# Fitting a nanobody to a strand and a helix of PurS

How can one binder satisfy both the polar backbone of an exposed strand and a neighbouring helix that mixes nonpolar and acidic side chains? This is the problem a nanobody faces on phosphoribosylformylglycinamidine synthase subunit PurS.

Target sequence: MSTIVVEVMPKAELLDPQGKAVAGALSRIGKGQFSGVRVGKRFELTVDGPIDDATRAAVREIADEILSNSVIEDVVGIHYPDEAGA

Starting nanobody: EVQLLESGGGEVQPGGSLRLSCAASGFTDDWYYDSWYRQAPGKQREWVSTIIHSGNIFYAESVKGRFTISRDNAKNTLYLQMSSLRAEDTAVYYCARRLLIIGSGGSVTLKAVWGQGTLVTVKP

Co-folded model of the target and the binder:
């Protein structure tokens, strides 16, 4: 079994209410040096077979069609941490 | 119970053609991708071709231009058209379907279901 990590963020041009709320909390406790906060999702997928090019393409499809809403979100990363050099 | 059943294997002369079929039954999943693999005697199982959910198609370099994967969704059947066959194509050919399994805790697994194989022999 291998782990695959998919990272999804709200589109940069759209409001991120959770990020805005966190930035406000930081400002209220005197940590206003952060100019903004953006909050996204991290998914961990498990594969019970080899990670070949077809599997990588399938994972891109899963990320775009199932793990994100392409109207309001972007897939910003797909990582294969169990591979050499990860 | 889910099942994949390969057919269409047999003996053929070099340069000949065969068409393999893989009939899928019992599957209820909306998302999957299908592959062909082969295993020659004394060798490890080797990837041959894949068609993913969107319909995009991938081939191993050793079969590119000679083999064609296709899928008939109405018959729930995967095909492998093999042409220009060579002695090194002799193997047991397997189809596999990978399913997207989503657990209640949000885990996501790509789990393979395998057929039992069909023998292709290219006579020397």
């Amino acid at each position: 079994m291998s782990t695959i990590v998919v990272e999804v963020m709200p589109k940069a041009e759209l409001l991120d209410p959770q990020g805005k709320a966190v930035a406000g909390a930081l400002s209220r406790i005197g940590k206003g040096q952060f100019s903004g906060v953006r909050v996204g999702k991290r998914f961990e997928l498990t594969v019970d077979g080899p990670i070949d090019d077809a599997t990588r393409a399938a994972v891109r499809e899963i990320a775009d069609e199932i793990l994100s809403n392409s109207v309001i979100e972007d897939v910003v990363g797909i990582h294969y941490p169990d591979e050499a050099g990860a | 119970e889910v099942q994949l059943l390969e057919s269409g294997g047999g003996e053929v002369q070099p340069g000949g053609s065969l068409r393999l079929s893989c009939a899928a039954s019992g599957f209820t999943d909306d998302w999957y991708y299908d592959s062909w693999y082969r295993q020659a005697p004394g060798k490890q199982r080797e990837w041959v071709s894949t068609i993913i959910h969107s319909g995009n198609i991938f081939y191993a370099e050793s079969v590119k231009g000679r083999f064609t994967i296709s899928r008939d969704n109405a018959k729930n059947t995967l095909y492998l058209q093999m042409s220009s066959l060579r002695a090194e194509d002799t193997a047991v050919y397997y189809c596999a379907r990978r399913l997207l399994i989503i657990g209640s805790g949000g885990s996501v697994t790509l789990k393979a279901v395998w057929g039992q194989g069909t023998l292709v022999t290219v006579k020397p």

Every structure and binding effect here is a computational prediction, not a measurement. Numbering is sequential along each chain and follows no antibody scheme. All substitutions are in the binder, whose variable loops are CDR1, CDR2 and CDR3, and the starting design is the first running best.

## Trial 1: p.Val108Ile

Q: Does p.Val108Ile enhance predicted affinity over the running best?

A: Yes, and it is carried forward. This CDR3 residue keeps its backbone hydrogen bond to target Thr46 and its contact with Leu45, while the extra carbon reaches Phe43, probably burying more nonpolar surface. Binder Tyr37 also gains a hydrogen bond to target Asp52.

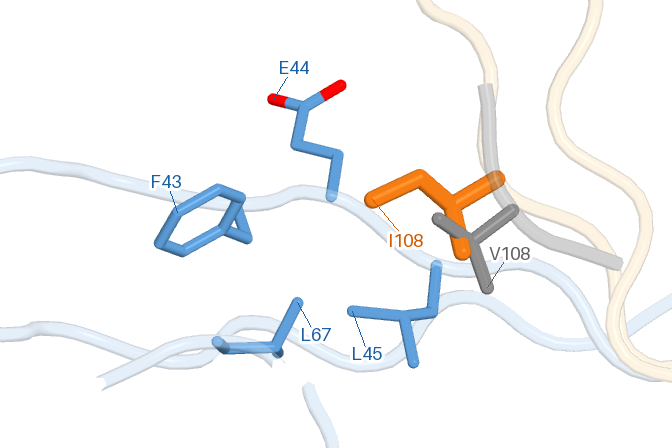
The p.Val108Ile site, with the old side chain gray, the new one orange, and target Phe43, Glu44, Leu45 and Leu67 blue. The close-ups each come from a single predicted structure, whose polar contacts are dashed; the description keeps to bonds found in a majority of the models.

## Trial 2: p.Thr50Ser + p.Ile108Val

Q: What does this pair do to the modelled strength of the complex?

A: It weakens it. In CDR2, serine lacks threonine's methyl group and only grazes target Ala54, while binder Val108 gives up target Phe43. Lost nonpolar contact plausibly outweighs the gains elsewhere around target Asp48 and Pro50.

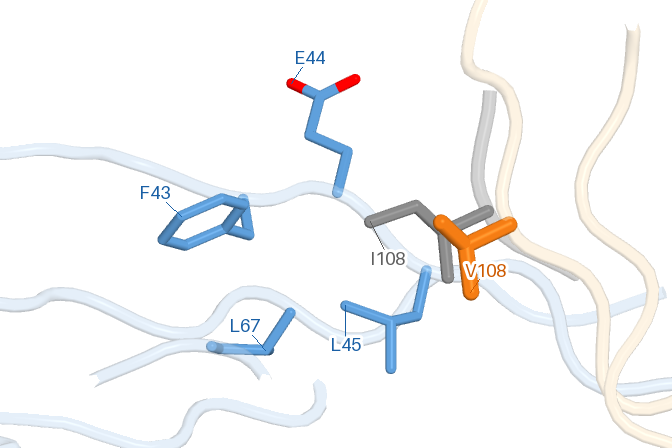
Substitution p.Ile108Val beside target Phe43 and Leu45.

## Trial 3: p.Leu110Pro

Q: Is the predicted effect of p.Leu110Pro on affinity positive, negative, or null?

A: Strongly negative. Leu110 in CDR3 pairs its backbone with target Thr46 and Asp48 and rests its side chain against Val47 and Ile62. The variant cannot be placed reliably, but proline lacks an amide hydrogen and would likely disrupt that pairing.

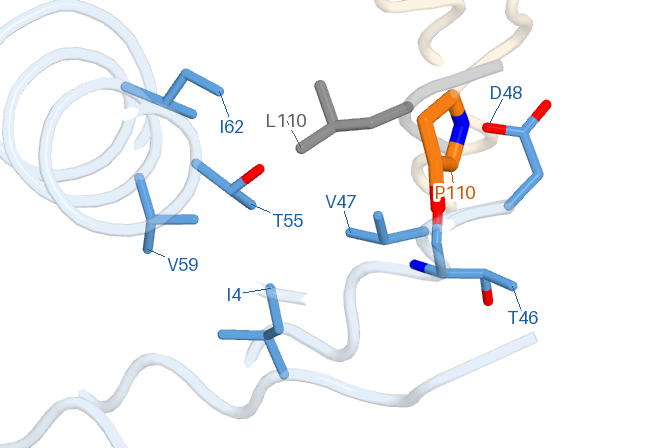
Substitution p.Leu110Pro near target Thr46, Val47, Asp48 and Ile62.

## Trial 4: p.Leu110Thr + p.Lys111Arg

Q: Is this variant expected to hold onto the target as well as before?

A: No, far less well, and its placement is uncertain. In the running best, binder Lys111 merely brushes target Asp48. Suspicion therefore falls on trading the well-packed Leu110 for a shorter, more polar residue, though this trial cannot separate the two.

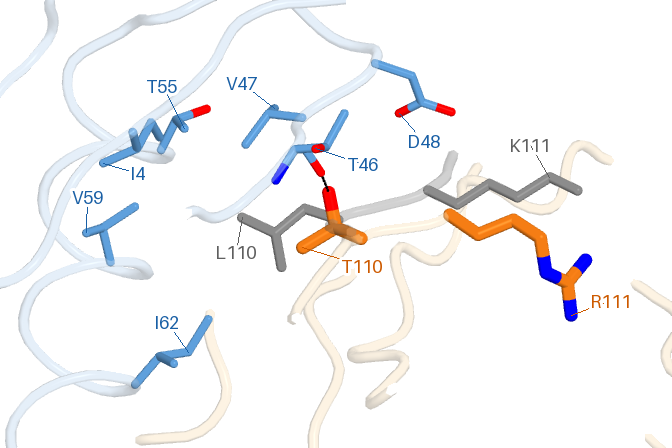
Substitutions p.Leu110Thr + p.Lys111Arg near target Val47, Asp48 and Ile62.

## Trial 5: p.Ile108Phe + p.Leu110Ile

Q: Does this variant show enhanced computed affinity?

A: No, diminished. Binder Phe108 adds target Leu67 to its partners, and binder Ile110 retains leucine's contacts and backbone bonds. The contacts do not explain the decline, though ring bulk or altered branching might fit poorly.

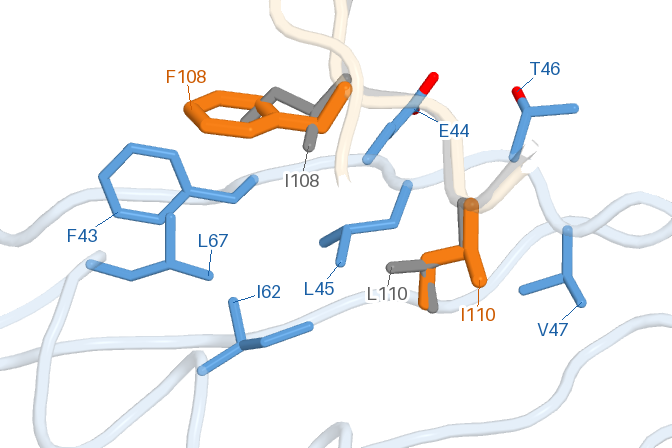
Substitutions p.Ile108Phe + p.Leu110Ile with target Phe43, Val47, Ile62 and Leu67.

## Trial 6: p.Arg98Lys + p.Ile108Trp

Q: What happens to the predicted strength of the complex?

A: It falls. Arg98 in CDR3 forms a salt bridge with target Asp48 and hydrogen-bonds to its backbone, whereas lysine only skims that region. Binder Trp108 extends to target Ile66 and Leu67, so touching more residues does not ensure a better fit. Either substitution could be responsible.

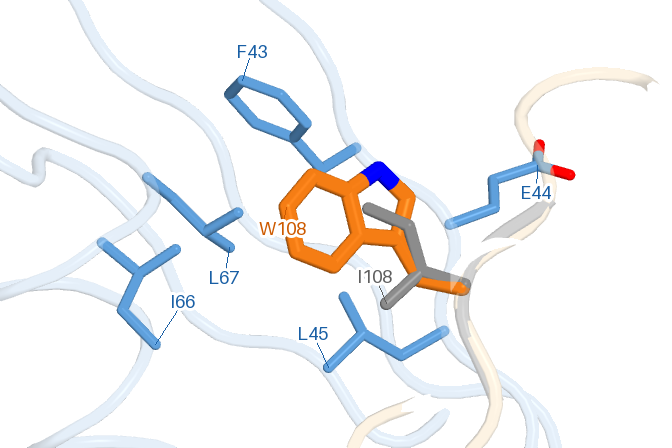
Substitution p.Ile108Trp among target Phe43, Leu45, Ile66 and Leu67.

## Trial 7: p.Leu100Ser + p.Ile108Val

Q: Is the modelled effect on affinity positive, negative, or null?

A: Negative by a wide margin, with no dependable bound structure. Leu100 in CDR3 lies against target Ile62 and Ile66, a greasy patch that small, polar serine probably suits poorly. Binder Val108 also undoes the first trial's gain.

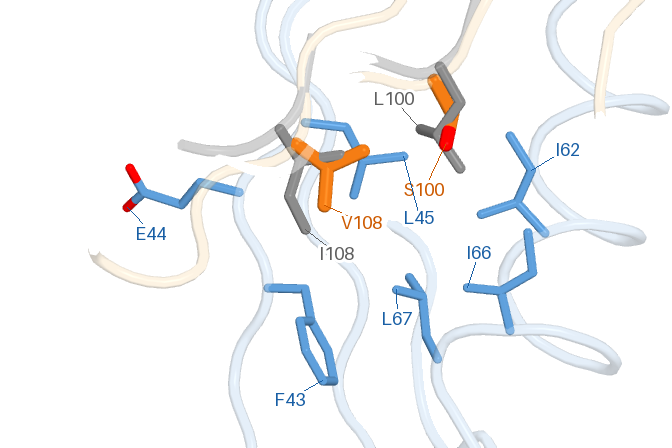
Substitutions p.Leu100Ser + p.Ile108Val with target Phe43, Leu45, Ile62 and Ile66.

## Trial 8: p.Trp31Asn + p.Ile52Leu

Q: Is the nanobody predicted to keep its hold on the target?

A: It holds on less well. The broad ring of Trp31 in CDR1 covers target Glu61, Ile62 and Ile66, while asparagine finds no lasting partner. In CDR2, residue 52 shifts from target Ala57 to Ala58 and Glu61. Poorer coverage of the helix is a likely cause, and both changes may contribute.

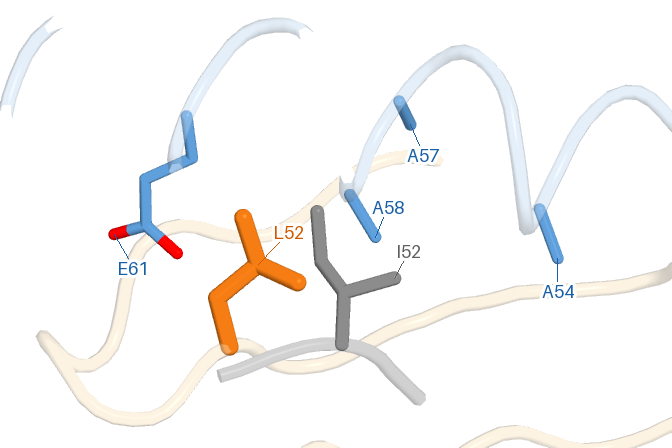
Substitution p.Ile52Leu facing target Ala57, Ala58 and Glu61.

## Trial 9: p.Thr50Val + p.Phe58Val

Q: Does this pair raise predicted affinity above the running best?

A: Yes, and both substitutions join p.Val108Ile. Binder Val50 replaces a hydroxyl with a methyl, which may better suit nonpolar target Ala54. Val58, also in CDR2, largely withdraws from target Ala54 and Ala57, while binder Tyr33, Trp47 and Ile52 gain contacts along the helix. Some other contacts lapse, and neither substitution earns the credit alone.

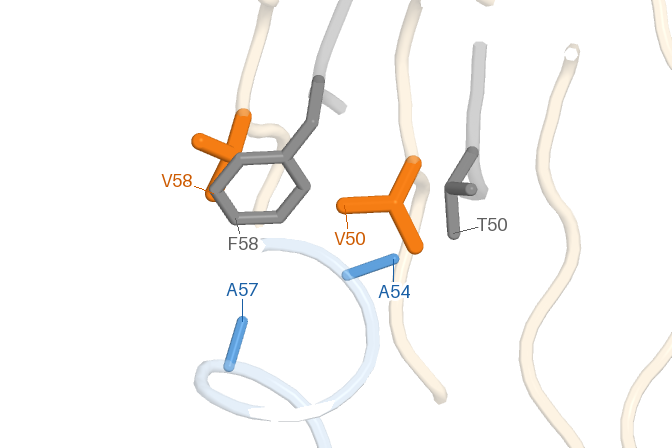
Substitutions p.Thr50Val + p.Phe58Val beside target Ala54 and Ala57.

## Trial 10: p.Ile52Phe + p.Leu100Ile

Q: What do these substitutions do to computed binding strength?

A: They weaken it greatly. Binder Phe52 keeps the same helix partners and binder Ile100 settles against target Ile62. However, binder Trp31 loses that same Ile62, and binder Ser54 loses its backbone hydrogen bond to target Glu61. The new shapes may displace their neighbours.

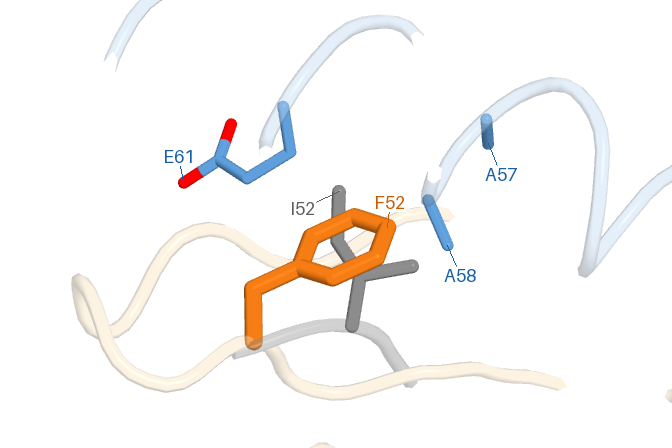
Substitution p.Ile52Phe against target Ala57, Ala58 and Glu61.

## Trial 11: p.Ser35Thr + p.Arg98Thr

Q: Is the expected effect on affinity positive, negative, or null?

A: Positive, and both enter the running best. Residue 35 in CDR1 still just grazes target Ala54, while binder Thr98 surrenders arginine's contact with target Val47 and salt bridge to Asp48. Meanwhile binder Ala112 pairs backbones with target Asp48, and framework Tyr37 and Trp47 gain packing against target Pro50 and Asp52, respectively. This reseating may outweigh the lost charge pair.

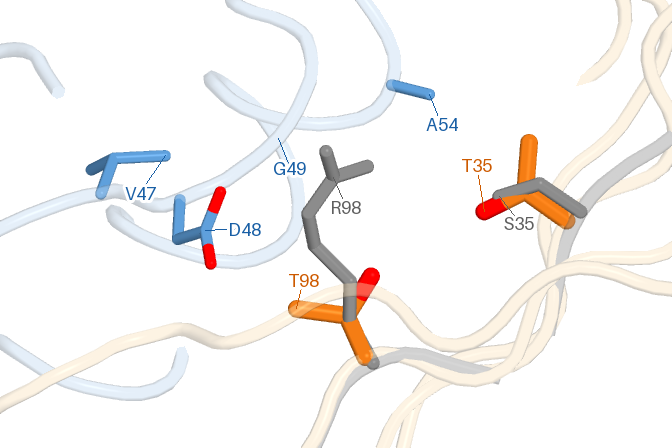
Substitutions p.Ser35Thr + p.Arg98Thr near target Val47, Asp48 and Ala54.

## Trial 12: p.Leu110Thr

Q: Does the modelled p.Leu110Thr variant hold on as well as before?

A: No, far less well. Threonine keeps the backbone bond to target Thr46 but loses that to Asp48, along with the packing against Val47 and Ile62. Binder Ala112 also loses its backbone pairing. This lone substitution suggests that leucine's nonpolar reach helps hold the strands together.

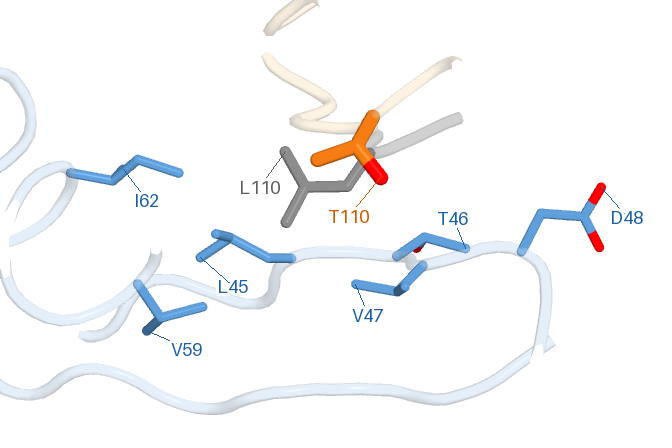
Substitution p.Leu110Thr with target Thr46, Val47, Asp48 and Ile62.

## Trial 13: p.Val50Thr + p.His53Gly

Q: Is predicted affinity enhanced by this CDR2 pair?

A: No, sharply diminished. Residue 50 still meets target Ala54 and residue 53 still skims target Glu61, but binder Tyr37, Trp47 and Ile52 each lose some packing. A hydroxyl facing alanine, a more flexible glycine backbone, or both may unsettle the fit.

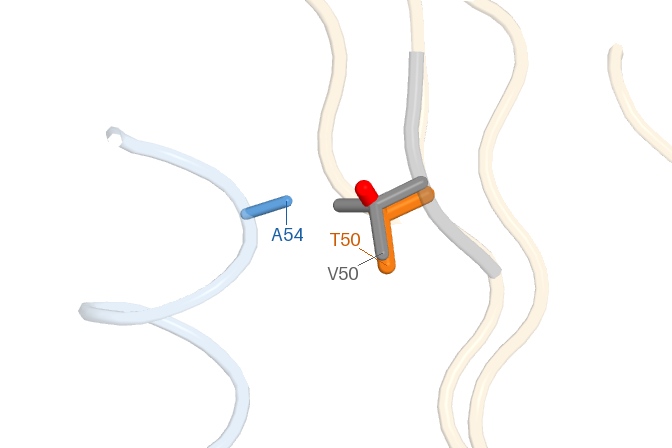
Substitution p.Val50Thr beside target Ala54.

## Trial 14: p.Ile52Ala + p.Ala112Val

Q: How does the modelled strength of the complex respond?

A: It drops steeply. Binder Ile52 spans target Ala57, Ala58 and Glu61, whereas alanine scarcely reaches Glu61. Val112 in CDR3 keeps its backbone bond and adds contact with target Gly49. The uncovered helix seems the likelier cause, although it is not tested alone.

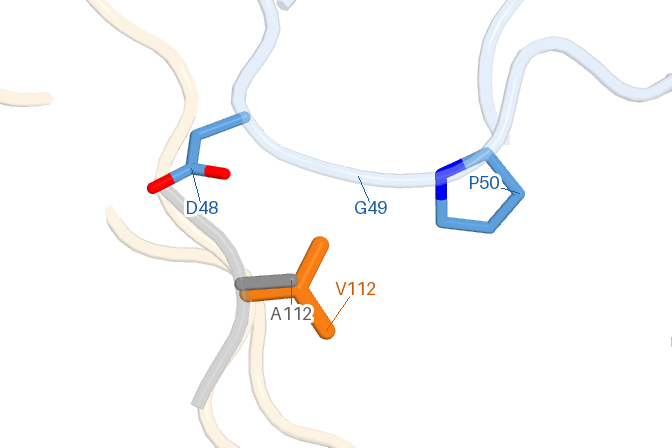
Substitution p.Ala112Val near target Asp48, Gly49 and Pro50.

## Trial 15: p.Val50Ile

Q: Is the computed effect of p.Val50Ile on affinity positive, negative, or null?

A: Strongly negative. Isoleucine still contacts target Ala54, but binder Ile52 loses target Ala58, and new contacts elsewhere do not compensate. The space beside target Ala54 seems too tight for an extra carbon.

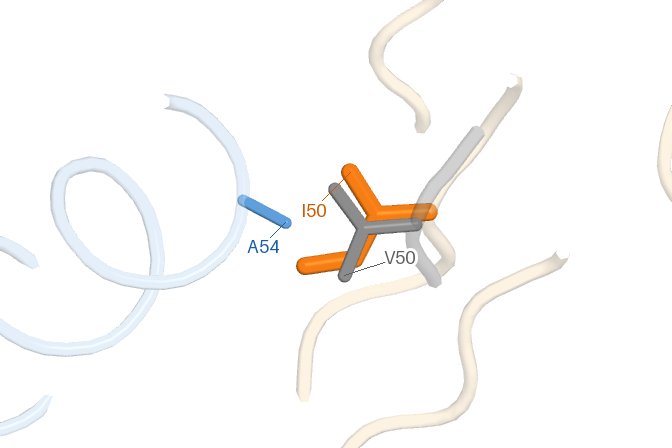
Substitution p.Val50Ile facing target Ala54.

## Trial 16: p.Trp31Tyr + p.Leu100Ile

Q: Is this variant expected to grip the target as well as the running best?

A: No, much less well. Binder Tyr31 retains target Ile66 but loses tryptophan's contacts with Glu61 and Ile62, while binder Ile100 gains firmer contact with target Ile62. The smaller ring may cover too little, but p.Leu100Ile also features in trial 10's decline and may share the blame.

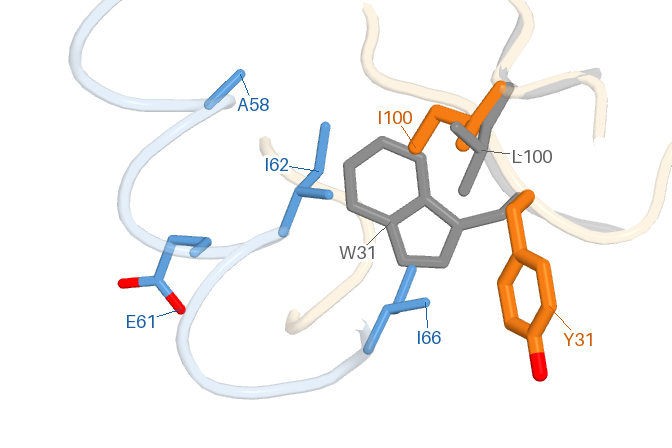
Substitutions p.Trp31Tyr + p.Leu100Ile along target Glu61, Ile62 and Ile66.

## Trial 17: p.Ser54Arg + p.Leu110Asp

Q: Does this variant show enhanced predicted affinity?

A: No, greatly diminished, and no trustworthy binding geometry emerges. Binder Asp110 would put a charge against nonpolar target Val47 and Ile62, close to acidic Asp48. In CDR2, arginine may also disturb Ser54's hydrogen bonding to target Glu61.

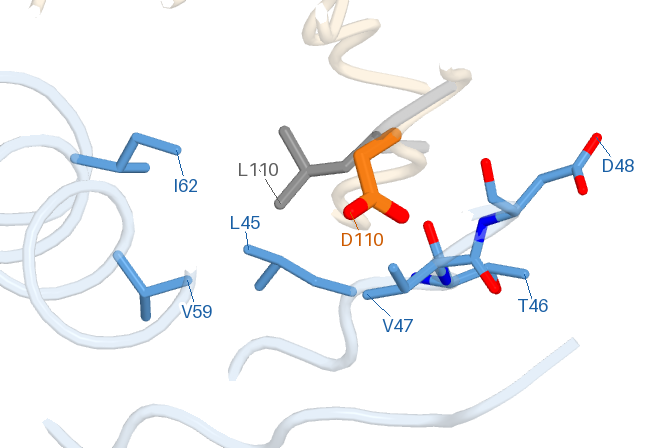
Substitution p.Leu110Asp, overlaid on the earlier design's pose, near target Val47, Asp48 and Ile62.

## The overall best design

The design from trial 11, carrying p.Ser35Thr + p.Thr50Val + p.Phe58Val + p.Arg98Thr + p.Val108Ile, ranks far above the start, and its interface is predicted with confidence.

Final sequence: EVQLLESGGGEVQPGGSLRLSCAASGFTDDWYYDTWYRQAPGKQREWVSVIIHSGNIVYAESVKGRFTISRDNAKNTLYLQMSSLRAEDTAVYYCARTLLIIGSGGSITLKAVWGQGTLVTVKP

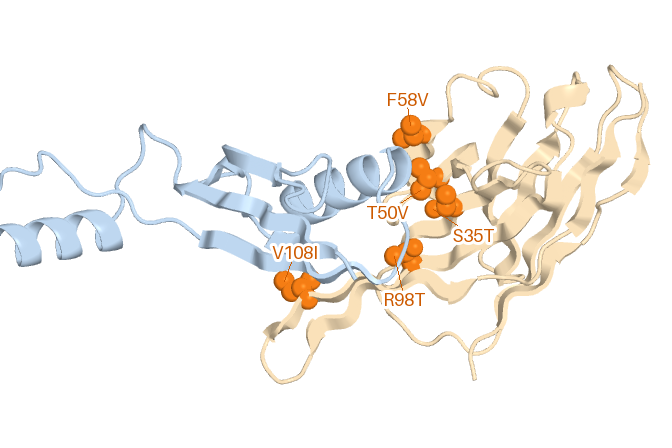
The final complex, with the target pale blue, the binder pale orange, and side chains that differ from the start as orange spheres.

## What this target wants from a binder

Along the strand, the predictions favor a CDR3 whose residues 108, 110 and 112 pair their backbones with target Thr46 and Asp48. Position 110 prefers leucine, which bridges target Val47 and Ile62. Threonine there is very costly, as are variants carrying proline or aspartate. At binder position 108, isoleucine beats valine, and aromatic rings bring no benefit in the pairs tried.

Along the helix, the favored binder has a broad tryptophan at 31, a compact valine at 50, an isoleucine at 52, and a serine at 54 that hydrogen-bonds to target Glu61. Framework Tyr37, Trp47 and Trp114 add aromatic contact around target Pro50 and Asp52. A ring at binder position 58 and a salt bridge from position 98 are dispensable alongside their partner substitutions.

The predictions argue against polar residues on the nonpolar patches, against enlarging binder Val50 and, less directly, against resizing binder Trp31 or Ile52. They favor intact backbone pairing and nonpolar side chains sized closely to the space available.